Scientist: Which surface of the target does the binder cover?

Colleague: A patch of strands and adjoining loops on a YdhG-like domain-containing protein from a Flavobacteriales bacterium. Structures and outcomes here are computed, not measured: each change in binding reflects how a predictive model rates that variant's interface.

Scientist: Here is the target: MDNRAIIFQDLKSILSKYADQLAESGNNETTYHLHGTIPARVGKTDYAGIYFASAVIRTKFVALHFFPIYTHVAEFDAIDAIDANLRKCLKGKSCFHIKKDNKDLYKEIKNLLDLGLKVYRQEGWI

And the starting nanobody, numbered sequentially along its chain: QVQLQESGGGLVQAGGSLRLSCAASGSIFNMLLVGWYRQAPGKQREFVAISFPDRTNYAGSVKGRFTISRDNAKNTVYLQMNSLEPEDTAVYYCNVQYMPDNYWGQGTQVTVSA

Folding the sequences together gives this model.
Amino acid sequence: MDNRAIIFQDLKSILSKYADQLAESGNNETTYHLHGTIPARVGKTDYAGIYFASAVIRTKFVALHFFPIYTHVAEFDAIDAIDANLRKCLKGKSCFHIKKDNKDLYKEIKNLLDLGLKVYRQEGWI
Amino acid sequence: QVQLQESGGGLVQAGGSLRLSCAASGSIFNMLLVGWYRQAPGKQREFVAISFPDRTNYAGSVKGRFTISRDNAKNTVYLQMNSLEPEDTAVYYCNVQYMPDNYWGQGTQVTVSA
């Protein structure tokens, strides 16, 4: 059994709990994307459906993308905004490489998504 | 890279109708968010409507008069504009989102005469 498929289904299950407040796209066996539902403007860039988070199967891991890191830099630079196990998965600016089906890691992902949703709601993007 | 082609603008009397089209890249069409913005002379560009794959949203000023729809066979999103008013006069821009990118058409003029 491909471990990435198990991780992807776990992440999709977590992400789909937010679909009552967000919009879905790319919903298939290898991708799942969530967007805000109200037009947003970030700097000079308009987003009719601003990106929120996604899970995507990659060659060696499942990528968890988290767009609020780009839109709310100060909030996500705070030392406790991203829990320790999840922070170790962070590669680049906003992509987490998820290689294990780990309950502690999944809890930290839920905490991050909750914070992202909170800041998007404060902006009026959902 | 997403390729897009918009069409359907023109001159119409108040109360009339127009249908705008935005054709986008076929192989990834179900992953695209396709919408419309408009810009009247001297005003900021404003949101009109968006089609997510399975839901839609509208600006309050056009809700009930404009309808956005998808034709998956043609990889095309339509904006049906009914009960047009002179205040709808603007250049209408197709907007395509394909994470993380954001693409814009060159615009099509809609002019509504009294």
């Amino acid at each position: 059994m491909d471990n990435r498929a198990i991780i992807f289904q776990d992440l999709k299950s977590i992400l789909s709990k937010y679909a009552d407040q967000l919009a879905e796209s790319g919903n298939n066996e290898t991708t799942y994307h969530l967007h805000g539902t109200i037009p947003a403007r970030v700097g000079k860039t308009d987003y009719a459906g601003i990106y929120f988070a996604s899970a995507v199967i990659r060659t060696k891991f499942v990528a968890l993308h988290f767009f609020p890191i780009y839109t709310h830099v100060a909030e996500f630079d705070a030392i406790d905004a991203i829990d320790a196990n999840l922070r170790k998965c962070l590669k680049g600016k906003s992509c987490f490489h998820i290689k294990k089906d780990n309950k502690d890691l999944y809890k930290e992902i839920k905490n991050l998504l909750d914070l992202g949703l909170k800041v998007y709601r404060q902006e009026g993007w959902i | 890279q997403v390729q897009l082609q918009e069409s359907g603008g023109g001159l119409v009397q108040a109360g009339g109708s127009l249908r705008l089209s935005c054709a986008a890249s076929g192989s990834i069409f179900n992953m695209l968010l396709v919408g419309w913005y408009r810009q009247a002379p001297g005003k900021q560009r404003e949101f009109v409507a968006i089609s997510f794959p399975d839901r839609t949203n509208y600006a309050g000023s056009v809700k009930g008069r404009f309808t956005i729809s998808r034709d998956n066979a043609k990889n095309t999103v339509y904006l049906q504009m009914n009960s047009l008013e002179p205040e709808d006069t603007a250049v209408y821009y197709c907007n395509v989102q394909y994470m993380p990118d954001n693409y814009w058409g060159q615009g099509t003029q809609v002019t509504v005469s009294a």

Each trial alters the nanobody's baseline, the best design so far. First come R to I at position 55 and D to I at 101. R55 grazes target A19, L22, A23 and T37; D101's backbone hydrogen-bonds to target Y51. Is the interaction likely to be reinforced?

Colleague: No, likely badly undermined. No reliable pose emerges. Replacing two charged loop residues with hydrophobic ones may be costly.

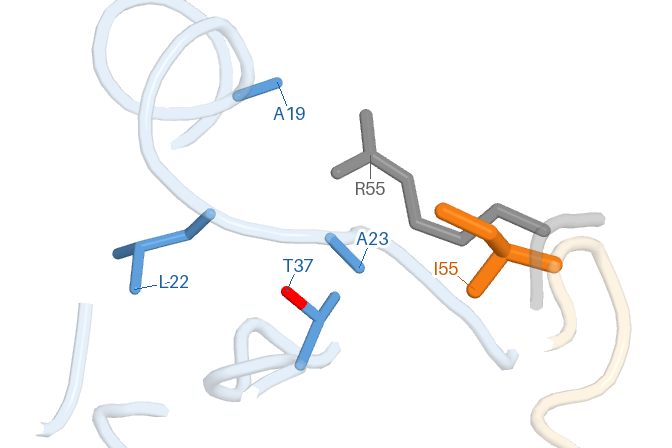
R to I at 55 beside target A19, L22, A23 and T37, with the old side chain gray, the new orange and target residues blue. Here and below, any dashes link polar atoms that lie close in one sampled model; a bond that most other predictions lack is treated as absent in the text.

Scientist: N30 brushes target G26, and N102 hydrogen-bonds to target D46's backbone. Do N to L at 30 and N to R at 102 compromise recognition?

Colleague: Yes, severely, in the prediction. L30 makes no lasting contact, while R102 keeps the bond and adds packing on target T45 and Y47. These contacts don't explain the drop.

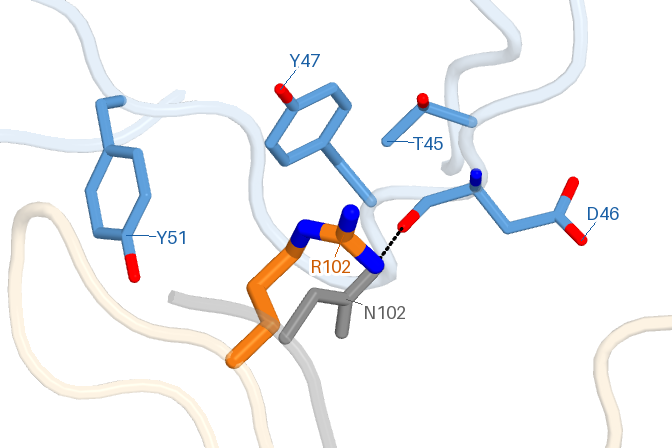
N to R at 102, with target T45, D46 and Y47.

Scientist: Next, M to T at 31 and M to I at 99. M31 rests on target G26 and T31; M99 touches target Y51 and H65. Stronger or weaker binding?

Colleague: Stronger, as modelled, so both enter the baseline. Binder T31 only skims target S25 and G26, while I99 packs against target H33, Y51 and F67. Isoleucine may suit that aromatic cluster, though either substitution could be responsible.

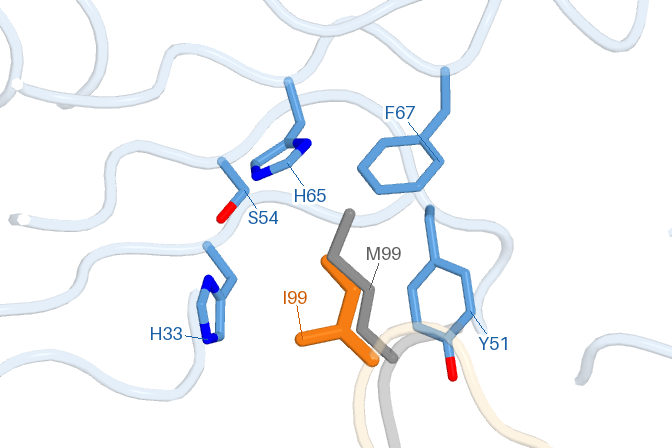
M to I at 99, with target H33, Y51 and F67.

Scientist: L33 lies against target H35 and G49, and N102 bonds to target D46. Is binding worse or better with L to H at 33 and N to Q at 102?

Colleague: Predicted to be far worse. The model finds no dependable pose, leaving the cause open.

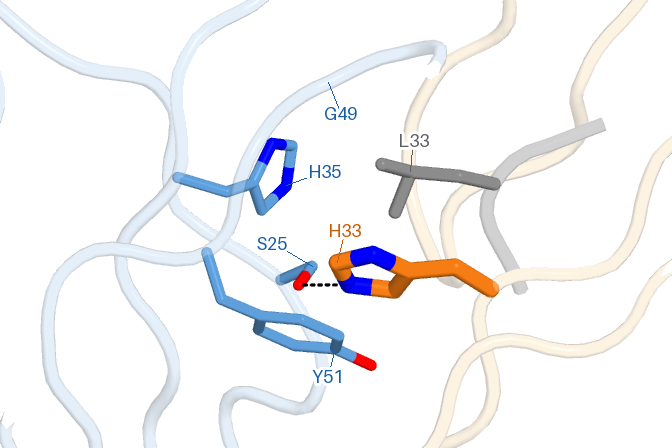
L to H at 33, with target S25, H35 and G49.

Scientist: From those same contacts, can I order L to I at 33 with N to Q at 102 without worrying about losing binding?

Colleague: No, binding likely drops sharply. I33 touches target S25 and H35, and Q102 retains the bond, but binder Q97 loses its packing on target Y47. Isoleucine's branching may shift the neighbouring loop.

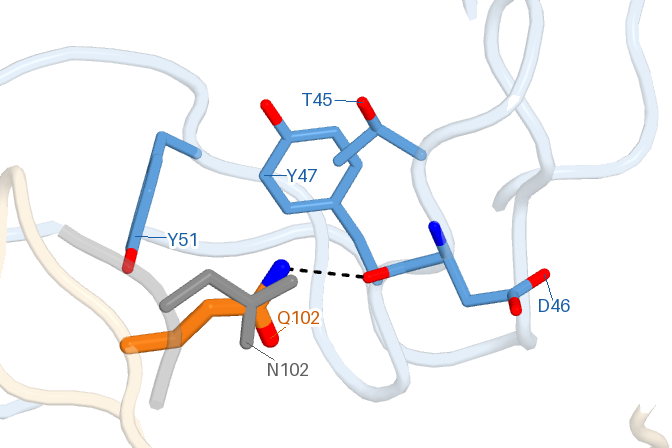
N to Q at 102, with target D46 and Y47.

Scientist: Binder T31 skims target S25 and G26; F52 packs against target A23, H35 and G49. Does T to E at 31 with F to Y at 52 outperform the baseline?

Colleague: No, it is expected to underperform. The contacts persist, and Y52 even hydrogen-bonds to target G36's backbone. That may not repay the cost of shedding water from more polar side chains.

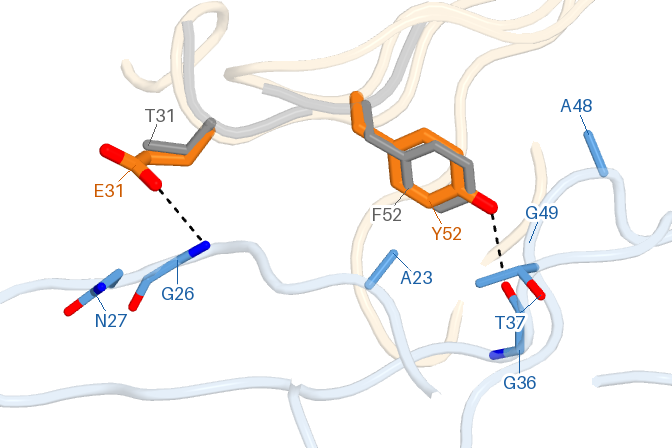
T to E at 31 and F to Y at 52, with target A23, G26 and G36.

Scientist: D54 sits near the like-charged target E24, and D101's backbone bonds to target Y51. Are D to V at 54 and D to Q at 101 likely to reinforce the interaction?

Colleague: No, they likely undermine it. V54 has no stable contact and Q101 keeps the bond. Removing an apparent repulsion isn't enough, for reasons the contacts don't reveal.

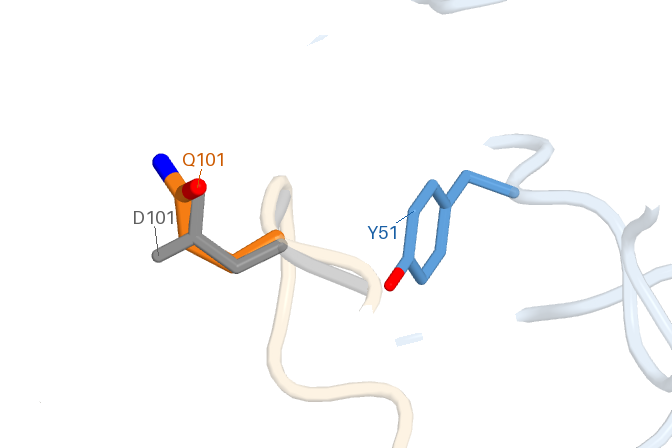
D to Q at 101, with target Y51.

Scientist: N95 hardly reaches target A48, and N102 bonds to target D46. Does N to Y at 95 with N to Q at 102 compromise recognition?

Colleague: No, predicted recognition improves, and both are kept. Y95 packs on target A48 and hydrogen-bonds to the backbone there and at D46; Q102 lies against target Y47. Tyrosine's reach plausibly bridges a gap, though its effect isn't isolated.

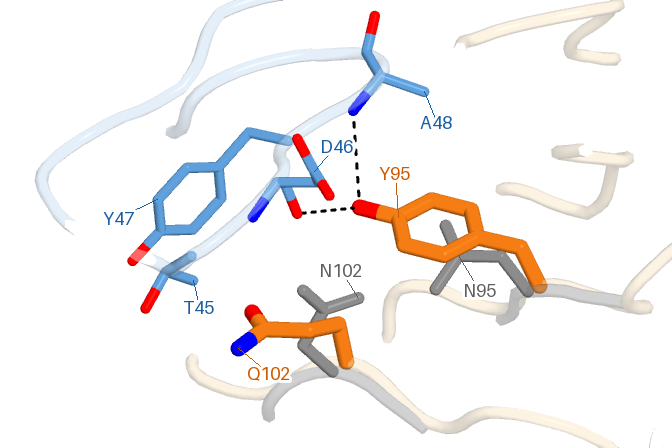
N to Y at 95 and N to Q at 102, with target D46, Y47 and A48.

Scientist: Now T to I at 31, which skims target S25 and G26, and Y to M at 95, which holds target D46 and A48. Stronger or weaker?

Colleague: Much weaker by prediction, with no convincing pose. Methionine lacks tyrosine's ring and hydroxyl, which may matter.

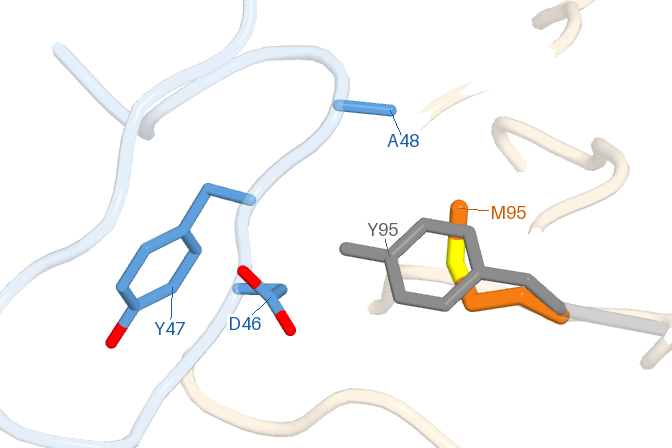
Y to M at 95, overlaid on the earlier design's pose, with target D46, Y47 and A48.

Scientist: L33 touches target H35. Q97 touches target Y51 and bonds to the target backbone at A48 and G49. Worse or better with L to I at 33 and Q to L at 97?

Colleague: Far worse in the model, which settles on no pose. Leucine can't replace glutamine's side-chain hydrogen bonds, although I33 may contribute too.

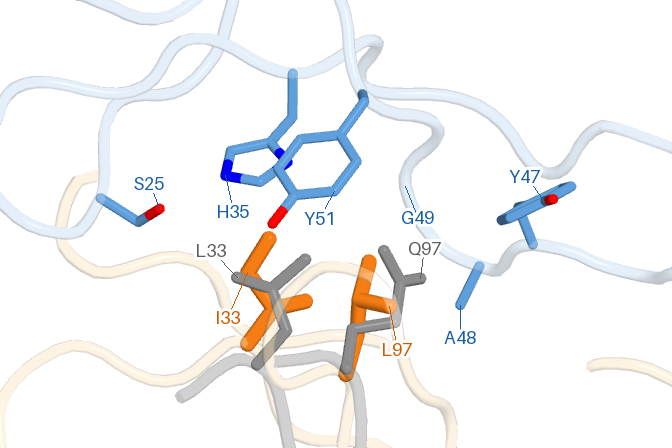
L to I at 33 and Q to L at 97, with target H35, A48 and G49.

Scientist: L33 still touches target H35, and I99 contacts target H33, Y51 and F67. Can I safely order L to H at 33 with I to G at 99?

Colleague: Yes, binding should improve, and this becomes the baseline. Binder H33 packs along target A23, E24, S25 and H35, bonding to E24's backbone. G99's backbone bonds to target S25 and H35, and binder T31 gains a backbone bond with target G26. Glycine may let the loop settle closer, which could explain why histidine fares differently here, though position 95 has also changed since its earlier trial.

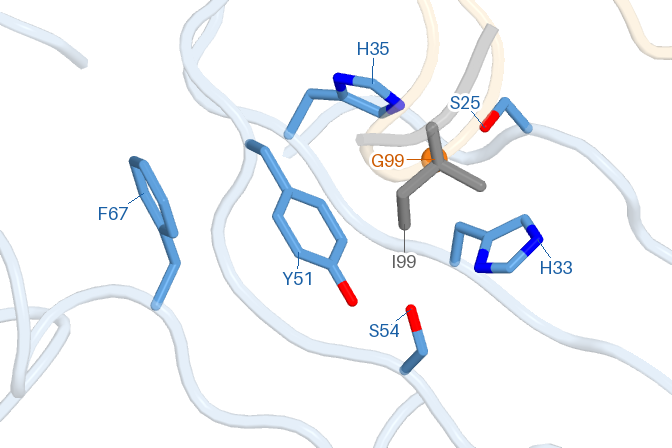
I to G at 99, with target S25, H35 and Y51.

Scientist: L32 has no regular contact, while G99 bonds to target S25 and H35. Does L to S at 32 with G to M at 99 beat the baseline?

Colleague: No, its predicted binding falls far short. S32 stays clear, and M99 meets target H33 and Y51. The binder's bonds to target E24 and G26 vanish, suggesting that bulk displaces the loops.

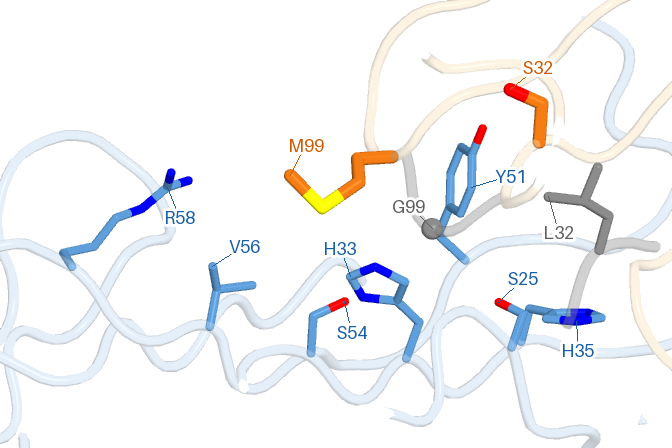
L to S at 32 and G to M at 99, with target S25, H33 and Y51.

Scientist: G99 has those same bonds, and P100 rests on target Y51. Would G to T at 99 and P to D at 100 reinforce the interaction?

Colleague: No, they likely weaken it. T99 packs on target H33 and Y51, and D100 on target Y51 and F67. The bonds from position 99 and binder T31 disappear, so even a small side chain may intrude.

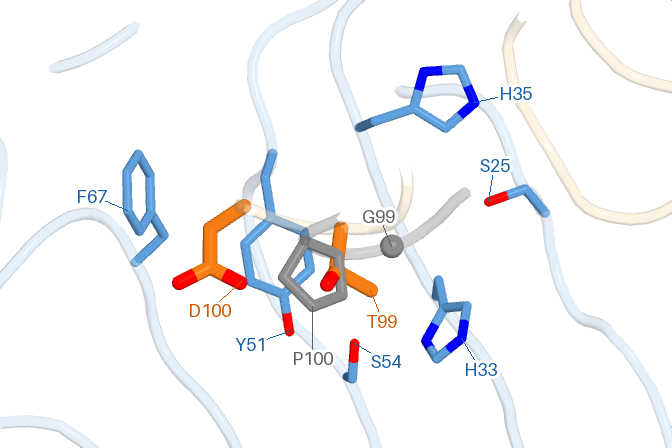
G to T at 99 and P to D at 100, with target H33, Y51 and F67.

Scientist: I50 touches target A48, and F52 touches target A23 and T37. Do I to Y at 50 and F to Y at 52 compromise recognition?

Colleague: Yes, heavily, according to the model. No trustworthy pose remains; two larger, more polar side chains may crowd this patch.

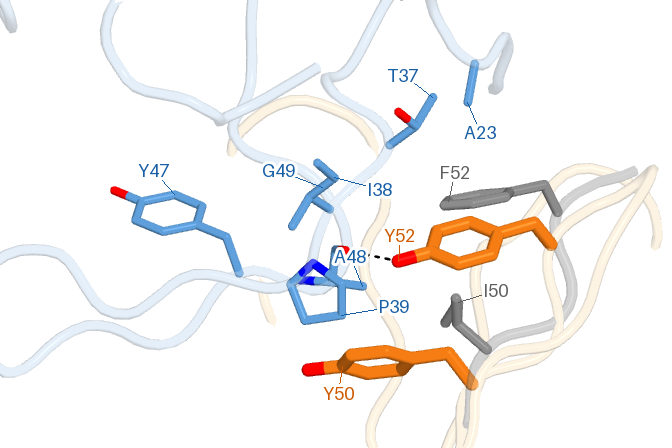
I to Y at 50 and F to Y at 52, with target A23, T37 and A48.

Scientist: Y98 packs against target G26 and H33; Q102 bonds to target D46 and touches Y47. With Y to H at 98 and Q to F at 102, stronger or weaker?

Colleague: Predicted much weaker. H98 keeps its partners and adds target S25, but F102 only grazes target T45 and Y47. Binder Y37, Y95 and position 102 each lose a bond to the target backbone, a plausible cause.

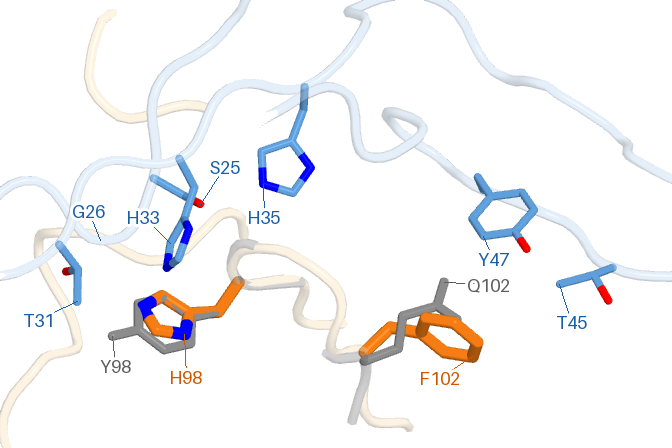
Y to H at 98 and Q to F at 102, with target G26, H33 and Y47.

Scientist: R55 now bonds to the target backbone at A19 and L22, and Y95 at A48. Worse or better with R to H at 55 and Y to K at 95?

Colleague: Far worse, as computed, without a credible pose. Histidine probably lacks arginine's reach, and lysine may bury a charge.

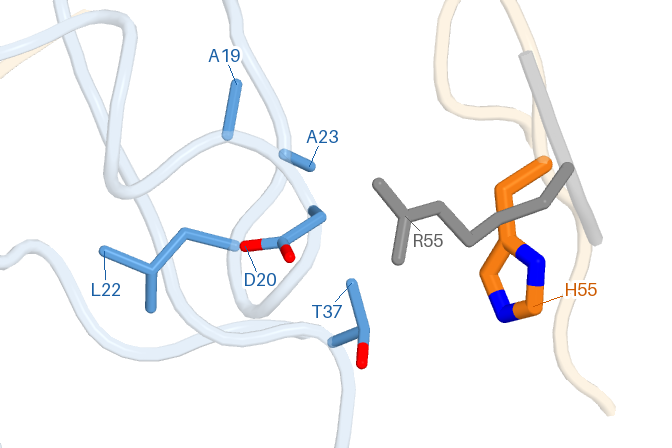
R to H at 55, with target A19 and L22.

Scientist: G99 bonds to target S25 and H35, and P100 touches target Y51. Can I order G to M at 99 with P to E at 100 without risking binding?

Colleague: No, binding likely drops. M99 packs on target H33, Y51 and H65, and E100 on target F67. That apparently can't offset the backbone bonds lost at binder positions 31 and 99.

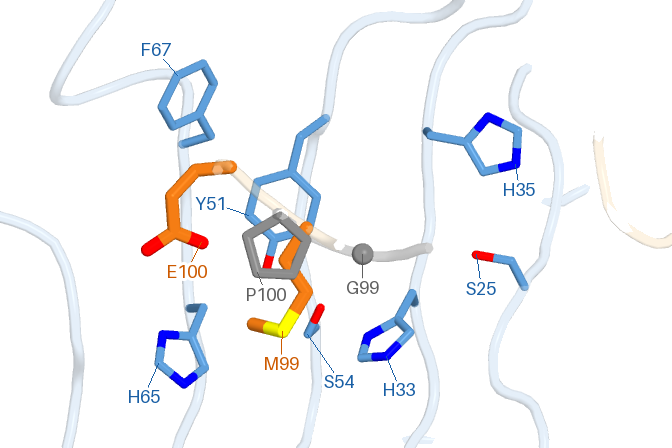
G to M at 99 and P to E at 100, with target Y51, H65 and F67.

Scientist: Y95 bonds to target A48, and G99 to target S25 and H35. Does Y to F at 95 with G to T at 99 outperform the baseline?

Colleague: No, it underperforms greatly in the prediction. F95 still packs on target A48 and T99 touches target H33, but neither hydrogen-bonds. Binder Q97 loses its bond to target A48, and binder R45 its salt bridge with target D46. The missing hydroxyl may compound the loss of glycine.

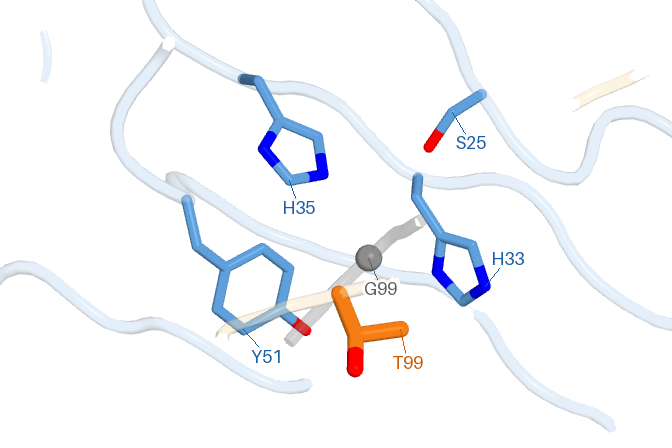
G to T at 99, with target S25, H33 and H35.

Scientist: Which design is best overall?

Colleague: The one with T31, H33, Y95, G99 and Q102. Its interface is confidently modelled, and its predicted binding is far better than the start's: QVQLQESGGGLVQAGGSLRLSCAASGSIFNTLHVGWYRQAPGKQREFVAISFPDRTNYAGSVKGRFTISRDNAKNTVYLQMNSLEPEDTAVYYCYVQYGPDQYWGQGTQVTVSA

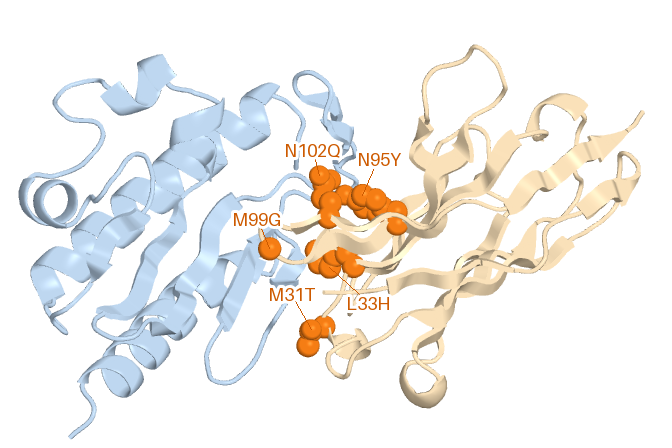
The final complex, target pale blue and binder pale orange, with side chains that differ from the start as orange spheres.

Scientist: What does this target want from a binder?

Colleague: The predictions favor hydrogen bonds to its exposed backbone. Target D46 to G49 takes long polar or hydroxyl-bearing side chains: binder Y37, Y95, Q97 and Q102, with R45 supplying a salt bridge. Binder R55 reaches target A19 and L22, while F47, I50 and F52 provide nonpolar packing. Target A23 to G26 suits binder T31 and H33 alongside glycine at 99.

The substitutions came in pairs, so individual effects remain inferences. Still, the predictions argue against restoring a side chain at 99 alongside binder H33, isoleucine at 33, tyrosine at 52, and giving up the hydrogen-bonding groups at 55, 95, 97 or 102.